Nanobody variants against ribosomal protein bL21

Our target is large ribosomal subunit protein bL21: MYAVIQSGGKQHRVVEGETLKVELLKAETGSTITFDDVLMVVSGESVQIGAPVVAGAKVTAEVVGHGRHDKIRIIKMRRRKHYRKQQGHRQWFTELKITGISG

Our starting nanobody, numbered sequentially along the chain, is: EVQVVESGGGLVQPGGSLRLSCAASGFDPTFRPGPMGWYRQAPGNQHERVAIIVDGGSINYPDSVKGRFTISRDNAKNTGYLQMNSLKSEDTAVYYCATAFFDRWGVYLVYWGQGTQVTVSS

Structure prediction before any mutation:
Amino acid sequence: MYAVIQSGGKQHRVVEGETLKVELLKAETGSTITFDDVLMVVSGESVQIGAPVVAGAKVTAEVVGHGRHDKIRIIKMRRRKHYRKQQGHRQWFTELKITGISG
Amino acid sequence: EVQVVESGGGLVQPGGSLRLSCAASGFDPTFRPGPMGWYRQAPGNQHERVAIIVDGGSINYPDSVKGRFTISRDNAKNTGYLQMNSLKSEDTAVYYCATAFFDRWGVYLVYWGQGTQVTVSS
Repeated sequence: MYAVIQSGGKQHRVVEGETLKVELLKAETGSTITFDDVLMVVSGESVQIGAPVVAGAKVTAEVVGHGRHDKIRIIKMRRRKHYRKQQGHRQWFTELKITGISG
Repeated sequence: EVQVVESGGGLVQPGGSLRLSCAASGFDPTFRPGPMGWYRQAPGNQHERVAIIVDGGSINYPDSVKGRFTISRDNAKNTGYLQMNSLKSEDTAVYYCATAFFDRWGVYLVYWGQGTQVTVSS
């Protein structure tokens, strides 16, 4: 069983009990959050497809923590000798543990 | 670069049949197969989903085509199929294939074909 949720301008495959990293959320570590933007729910022989969201579907998750990605800078640095013009490309994430998929 | 190509469209009489094919290529071999679906658009209408098959084999059809259309896929070839039987004039539309993958991070990626015309007319 899995779902596809939208978070941070991306769509993510989620499975109960797995962790994933999404765009930074305003949520405290250890808190529970609920995603209503569920685009698809796949359960055994059943599939529900949203238009654009699956009505009544929810994904619950626990916030494991927050962190920062470094971008792959090798390609950008080789093309961008004016490195100072590219400051501010820090990407923060929230790590979630999926606790439930309903729908 | 990922490419999605539909084929098999054409002109057919009411009650006839067509088989559409959808081939995906040029994708990163680390991608996992995701859903594949067929959508259609007639002039002046919104896109309508007509079939979807997910990576585990589960299938969904709207009532408008249920019992007449059959979706299948060959994940080894990254090719999907839509068998359309008992075609009606209201099935006339451009049919689009959407092929999806999950990258190694679980990000959902969808690629669309250019469409193939299906015309059902006497």

Every structure and binding outcome here is a computed prediction, not a measurement.

1. We begin with F102Y, in the binder's CDR3, and it ranks lower than the starting design. The original Phe102 rests against the target's Tyr2, Val4 and Arg13. Tyrosine adds only a hydroxyl, which may be unwelcome there, but this candidate cannot be placed reliably enough to tell. The starting design remains the incumbent, our best so far.

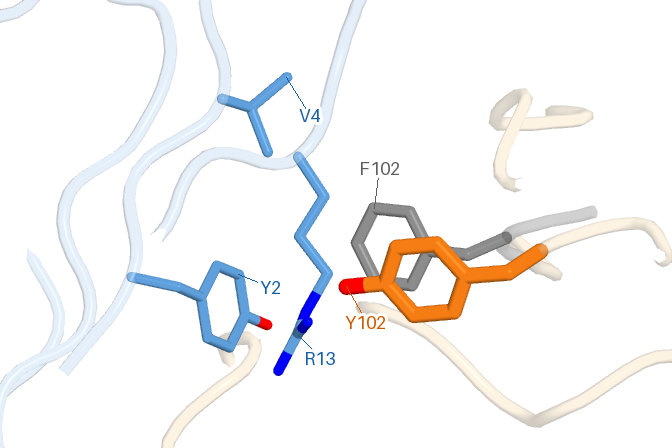
F102Y laid onto the earlier design's pose, with the old side chain gray, the new one orange, and target residues Tyr2, Val4 and Arg13 blue. Throughout, dashed lines are the polar contacts of just the one model drawn; the text goes by what most predictions agree on, which may be fewer bonds.

2. S58Y, in CDR2, is predicted to diminish binding. The small Ser58 hydrogen-bonds to the target's Gly44 backbone and lies against Glu45 and Val47. An aromatic ring may be too bulky beside that loop, though its placement is uncertain. We keep serine.

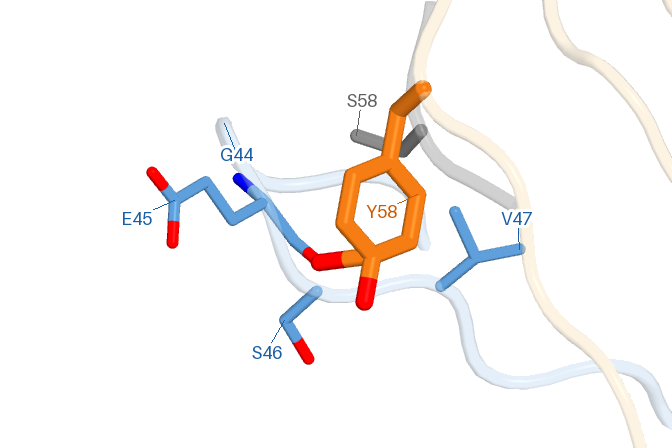
S58Y beside target residues Gly44 to Val47.

3. With G106N, in CDR3, the modelled interaction gets much stronger. Gly106 already makes a backbone-to-backbone hydrogen bond with the target's Arg13. Asparagine preserves it and also packs against the arginine, probably supplying contact surface that glycine lacks. This candidate becomes the incumbent.

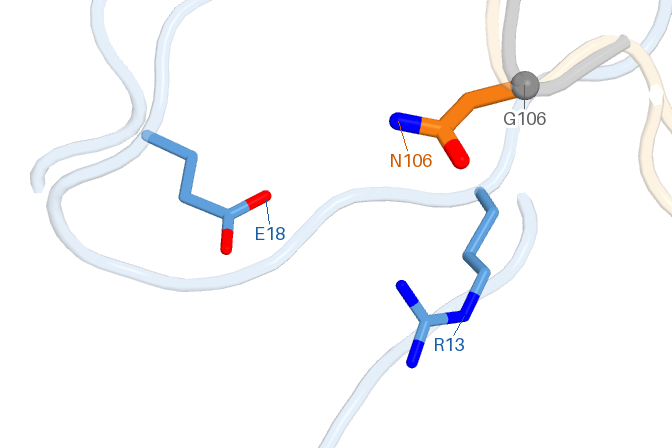
G106N with the target's Arg13 and Glu18.

4. At the same position, N106E ranks lower. Glutamate retains the backbone bond and the packing with the target's Arg13, and even adds a salt bridge to it. These contacts do not explain the drop, and they warn us that pairing opposite charges guarantees nothing. Asn106 stays.

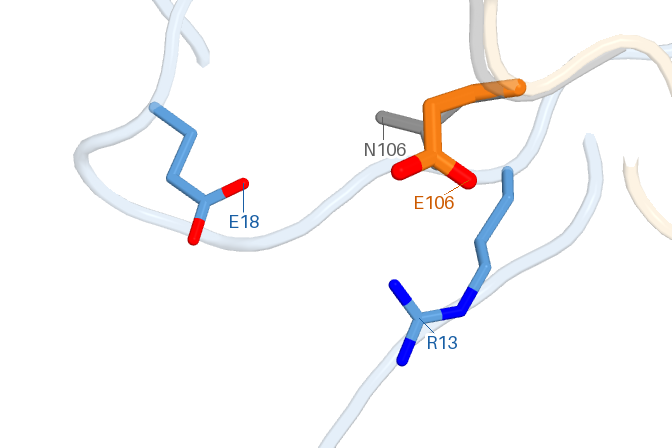
N106E with the target's Arg13 and Glu18.

5. R32D reverses a charge in CDR1 and is predicted to boost binding. The binder's Arg32 sits near the target's Arg13, positive beside positive, and aspartate turns that likely repulsion into a salt bridge. Elsewhere, the binder's Asn106 gains another hydrogen bond to Arg13, while its Asp55 loses both a hydrogen bond and packing with the target's Tyr2. We carry R32D forward.

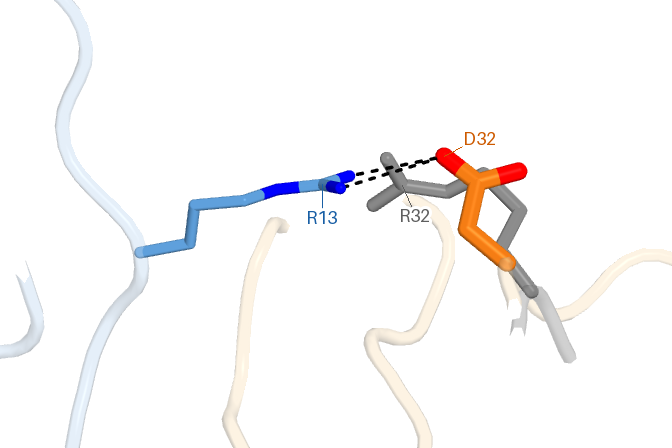
R32D near the target's Arg13.

6. Next is F102W, and the modelled interface deteriorates sharply. Phenylalanine's single ring meets Tyr2, Val4 and Arg13 of the target, and tryptophan's double ring may be too large for that spot. No dependable pose emerges to confirm this, and the incumbent stands.

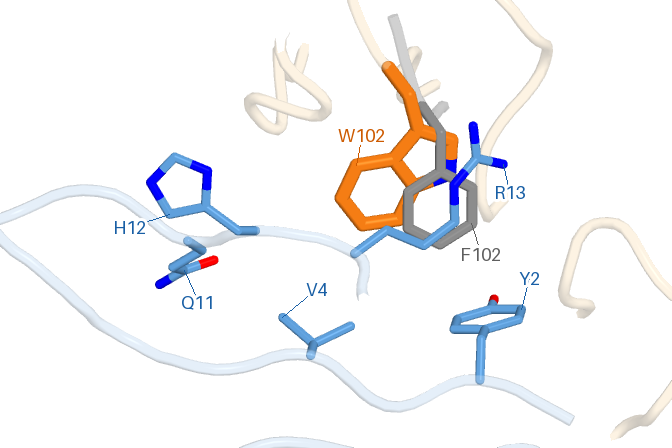
F102W among target residues Tyr2, Val4, Gln11, His12 and Arg13.

7. The S58D candidate ranks about level with the incumbent. At this stage Ser58 hydrogen-bonds to the target's backbone at Gly44 and Glu45 and touches Val47. Aspartate gives up those bonds but packs against both Glu45 and Val47, perhaps a roughly even trade. We retain serine.

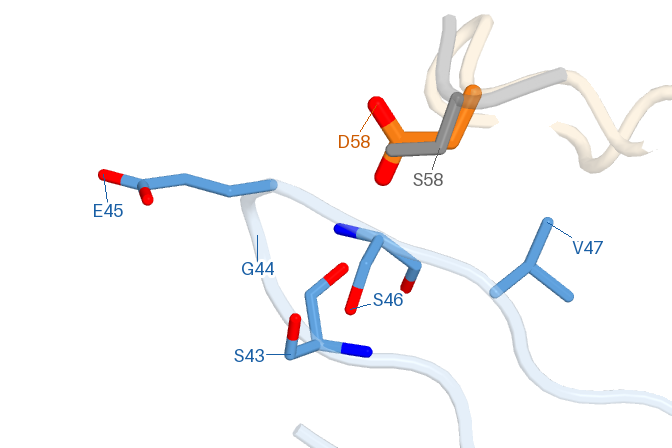
S58D along target residues Ser43 to Val47.

8. P35S, in CDR1, is predicted to diminish binding greatly. The proline ring lies against the target's Met40, whereas serine makes no lasting contact with the target. A small polar group is probably a poor partner for that nonpolar side chain, and proline's rigidity may also help shape the binder here. Pro35 stays.

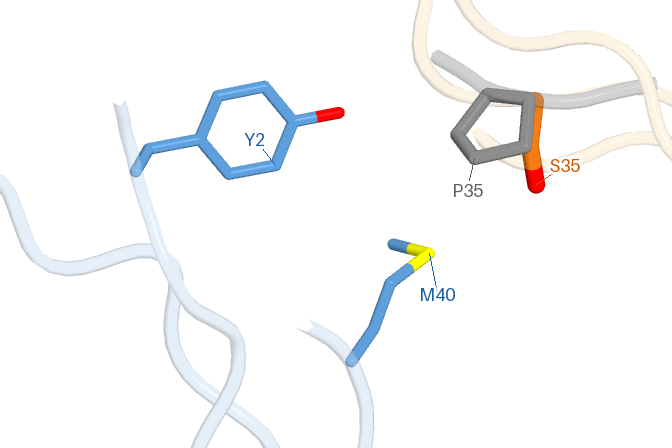
P35S with the target's Tyr2 and Met40.

9. V107L, in CDR3, leaves the modelled interaction essentially unchanged. Valine only grazes the target's Lys10, Gln11 and His12, while the longer leucine settles against Lys10. The extra reach appears to buy little, so the change is not kept.

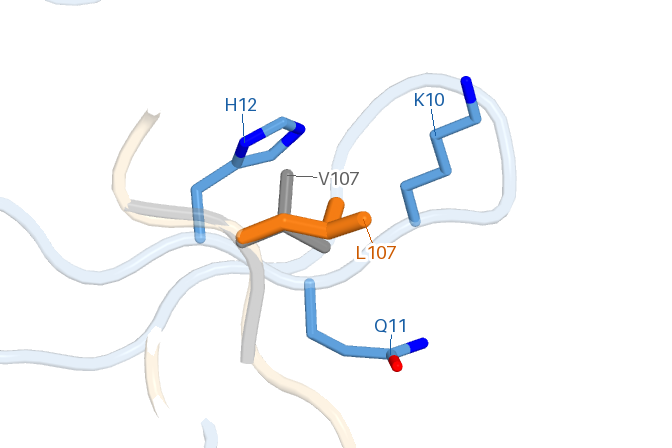
V107L beside target residues Lys10, Gln11 and His12.

10. With D55E, in CDR2, the modelled interface improves. Recall that Asp55 loses its hold on the target's Tyr2 when R32D comes in, leaving it without a steady partner. Glutamate both hydrogen-bonds to Tyr2 and packs against it. Since the charge is the same, the extra methylene probably provides the needed reach. The binder's Ser58 stops packing against the target's Val47, but this candidate is our new incumbent.

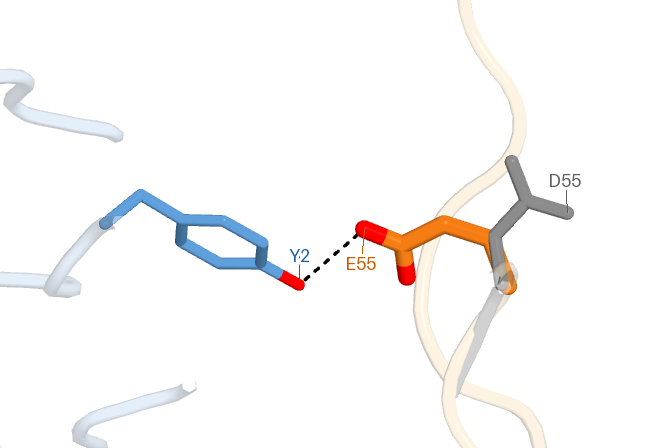
D55E near the target's Tyr2.

11. We apply F102W to this updated incumbent, and it ranks far lower. This time we can see tryptophan touching the same target residues as phenylalanine: Tyr2, Val4 and Arg13. However, the binder's Tyr108 loses its packing against the target's Val4 and Met40. The larger ring seems to keep its own contacts at a neighbour's expense, so we stay with Phe102.

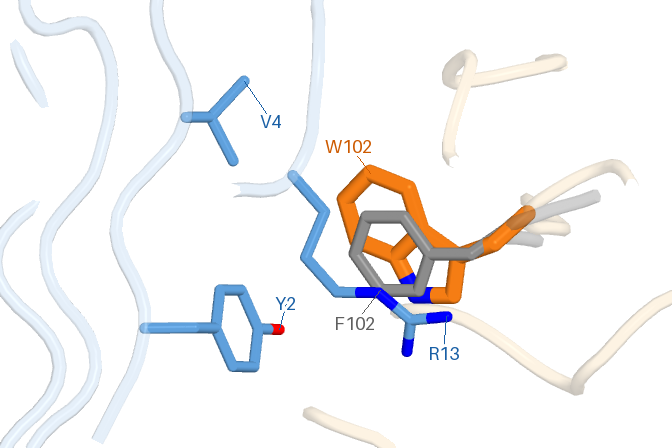
F102W with the target's Tyr2, Val4 and Arg13.

12. I52V, in CDR2, makes no appreciable difference to predicted binding. Both side chains lean on the target's Ile49, suggesting that this hydrophobic contact tolerates the loss of one carbon. The incumbent keeps Ile52.

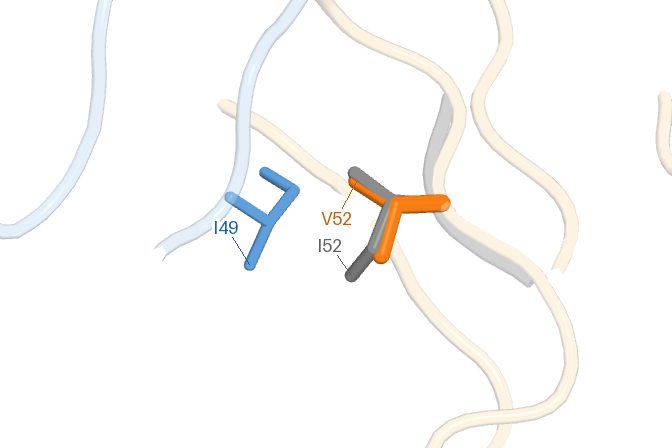
I52V beside the target's Ile49.

13. Back in CDR3, N106P makes the modelled interaction much weaker. Asn106 holds the target's Arg13 through a backbone bond, a second hydrogen bond and packing. Proline has no backbone amide hydrogen to donate and restricts the loop's shape, and either could upset that arrangement. Without a trustworthy pose, this remains an inference. We keep asparagine.

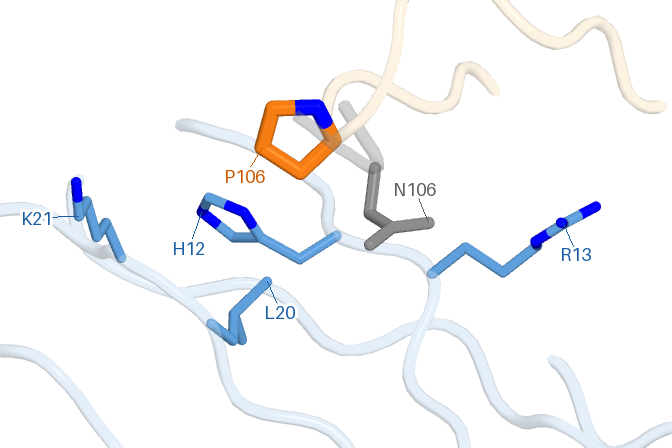
N106P with target residues His12, Arg13, Leu20 and Lys21.

14. F102G removes a side chain altogether and is predicted to diminish binding severely. Glycine has nothing to replace the ring's packing against the target's Tyr2, Val4 and Arg13, and it may loosen CDR3 as well. The candidate's position on the target is unresolved, and we set it aside.

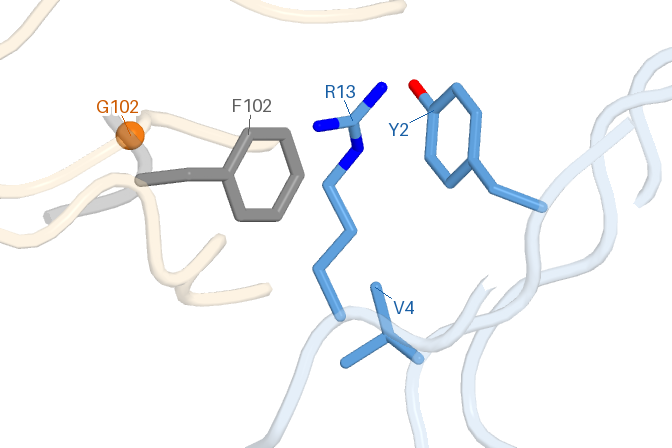
F102G with the target's Tyr2, Val4 and Arg13.

15. The F102Q candidate ranks far below the incumbent. Glutamine offers some length, but a flexible polar amide is probably no substitute for a flat, nonpolar ring against the target's Tyr2, Val4 and Arg13. Its own contacts cannot be assigned with confidence. Phe102 stays.

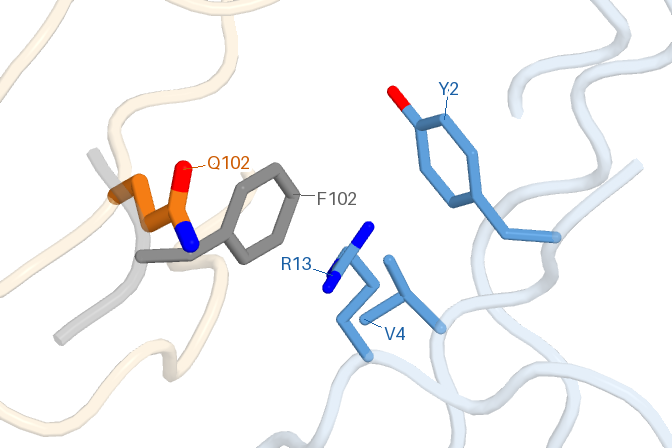
F102Q near target residues Tyr2, Val4 and Arg13.

16. With N60L, in CDR2, the modelled interface holds about steady. Asparagine hydrogen-bonds to the backbone of the target's Val47, while leucine instead packs against Val47 and Ile49. Hydrophobic contact apparently makes up for the lost bond. With no clear gain, we retain Asn60.

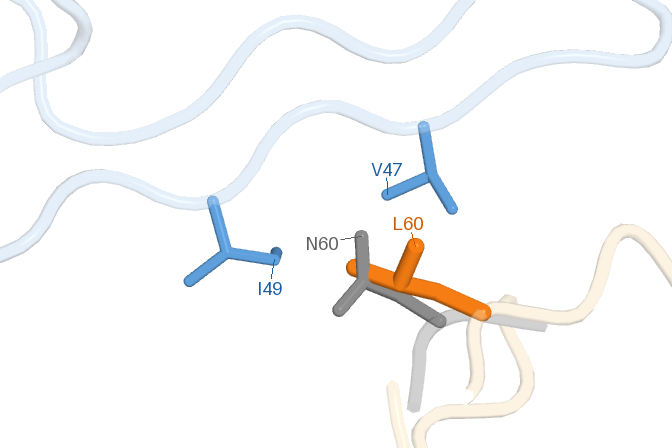
N60L beside the target's Val47 and Ile49.

17. N60R is predicted to diminish binding. Like asparagine, arginine bonds to the target's Val47 backbone, and it also packs against that residue, so the contacts alone do not account for the result. A long, charged side chain may be costly beside these nonpolar residues. The incumbent is unchanged.

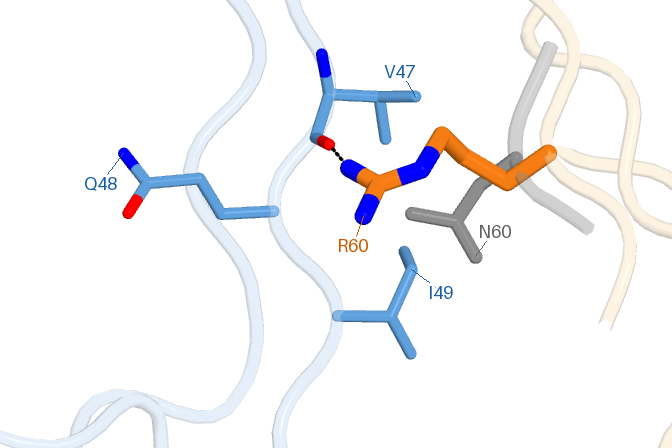
N60R with target residues Val47, Gln48 and Ile49.

18. Under N106S, the modelled interaction gets weaker. Serine keeps the backbone bond with the target's Arg13 but loses asparagine's additional hydrogen bond and its packing. It is probably too short to do both jobs, and we keep Asn106.

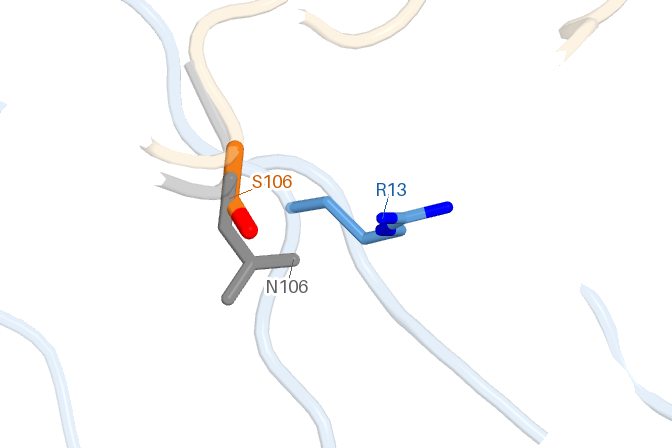
N106S near the target's Arg13.

19. S58R, in CDR2, ranks lower. In the incumbent, Ser58 simply hydrogen-bonds to the target's Gly44 backbone. Arginine bonds to the backbone at Ser43 and Gly44 and lies along Gly44, Glu45 and Ser46. The added contacts leave the result unexplained, although pinning down such a flexible side chain may carry a cost. Serine stays.

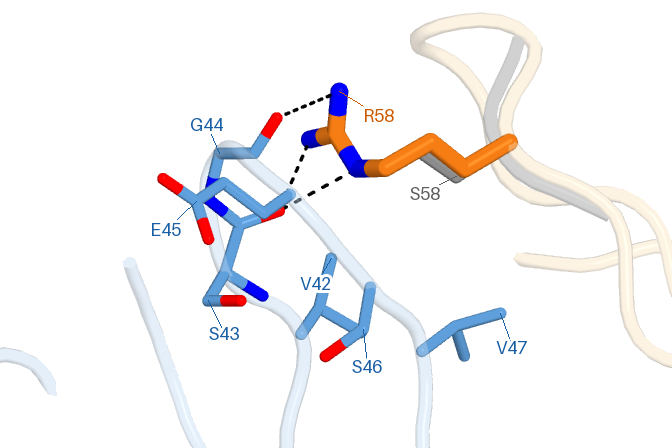
S58R along target residues Val42 to Val47.

The best design overall combines R32D, D55E and G106N. It ranks far higher than the start, and its interface is predicted with moderate confidence. Its sequence is: EVQVVESGGGLVQPGGSLRLSCAASGFDPTFDPGPMGWYRQAPGNQHERVAIIVEGGSINYPDSVKGRFTISRDNAKNTGYLQMNSLKSEDTAVYYCATAFFDRWNVYLVYWGQGTQVTVSS

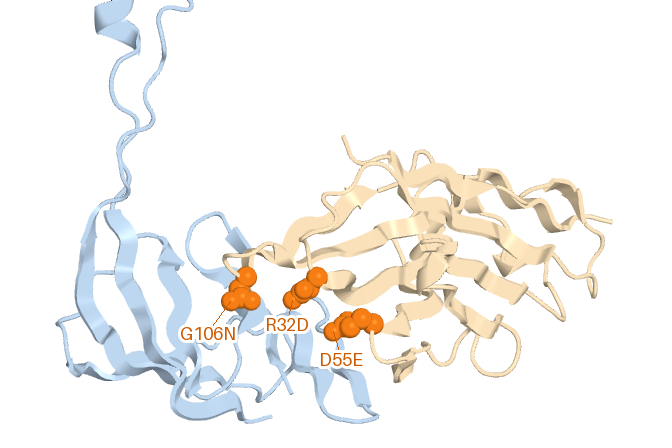
The whole final complex, with the target pale blue, the binder pale orange and the side chains changed by R32D, D55E and G106N as orange spheres.

So what does this target want from a binder? The predictions favor a CDR3 that pairs its backbone with the target's strand, through the binder's Asn106 at Arg13 and its Tyr108 at Gln11. Asparagine, which also packs against Arg13 and makes a second hydrogen bond to it, is preferred at 106 over glycine, serine, glutamate and proline. Nearby, aspartate at binder position 32 complements the arginine's charge.

They also favor well-fitted rings on the target's Tyr2, Val4 and Met40, supplied by the binder's Phe102, Pro35 and Tyr108, although Tyr108 itself is never varied. Position 102 is especially demanding, since tyrosine, tryptophan, glutamine and glycine all rank below phenylalanine.

In CDR2, the predictions favor glutamate at 55 to reach the target's Tyr2, and a small residue at 58 beside the target's Gly44 loop. The binder's Val54, Ile52 and framework Arg49 cover the target's Val42, Val47 and Ile49. There is some latitude in the binder, with valine tolerated at 52, aspartate at 58 and leucine at 60 or 107. What the predictions steer us away from is arginine at 32 or 60, bulky side chains at 58, proline at 106, and giving up Pro35 or Phe102.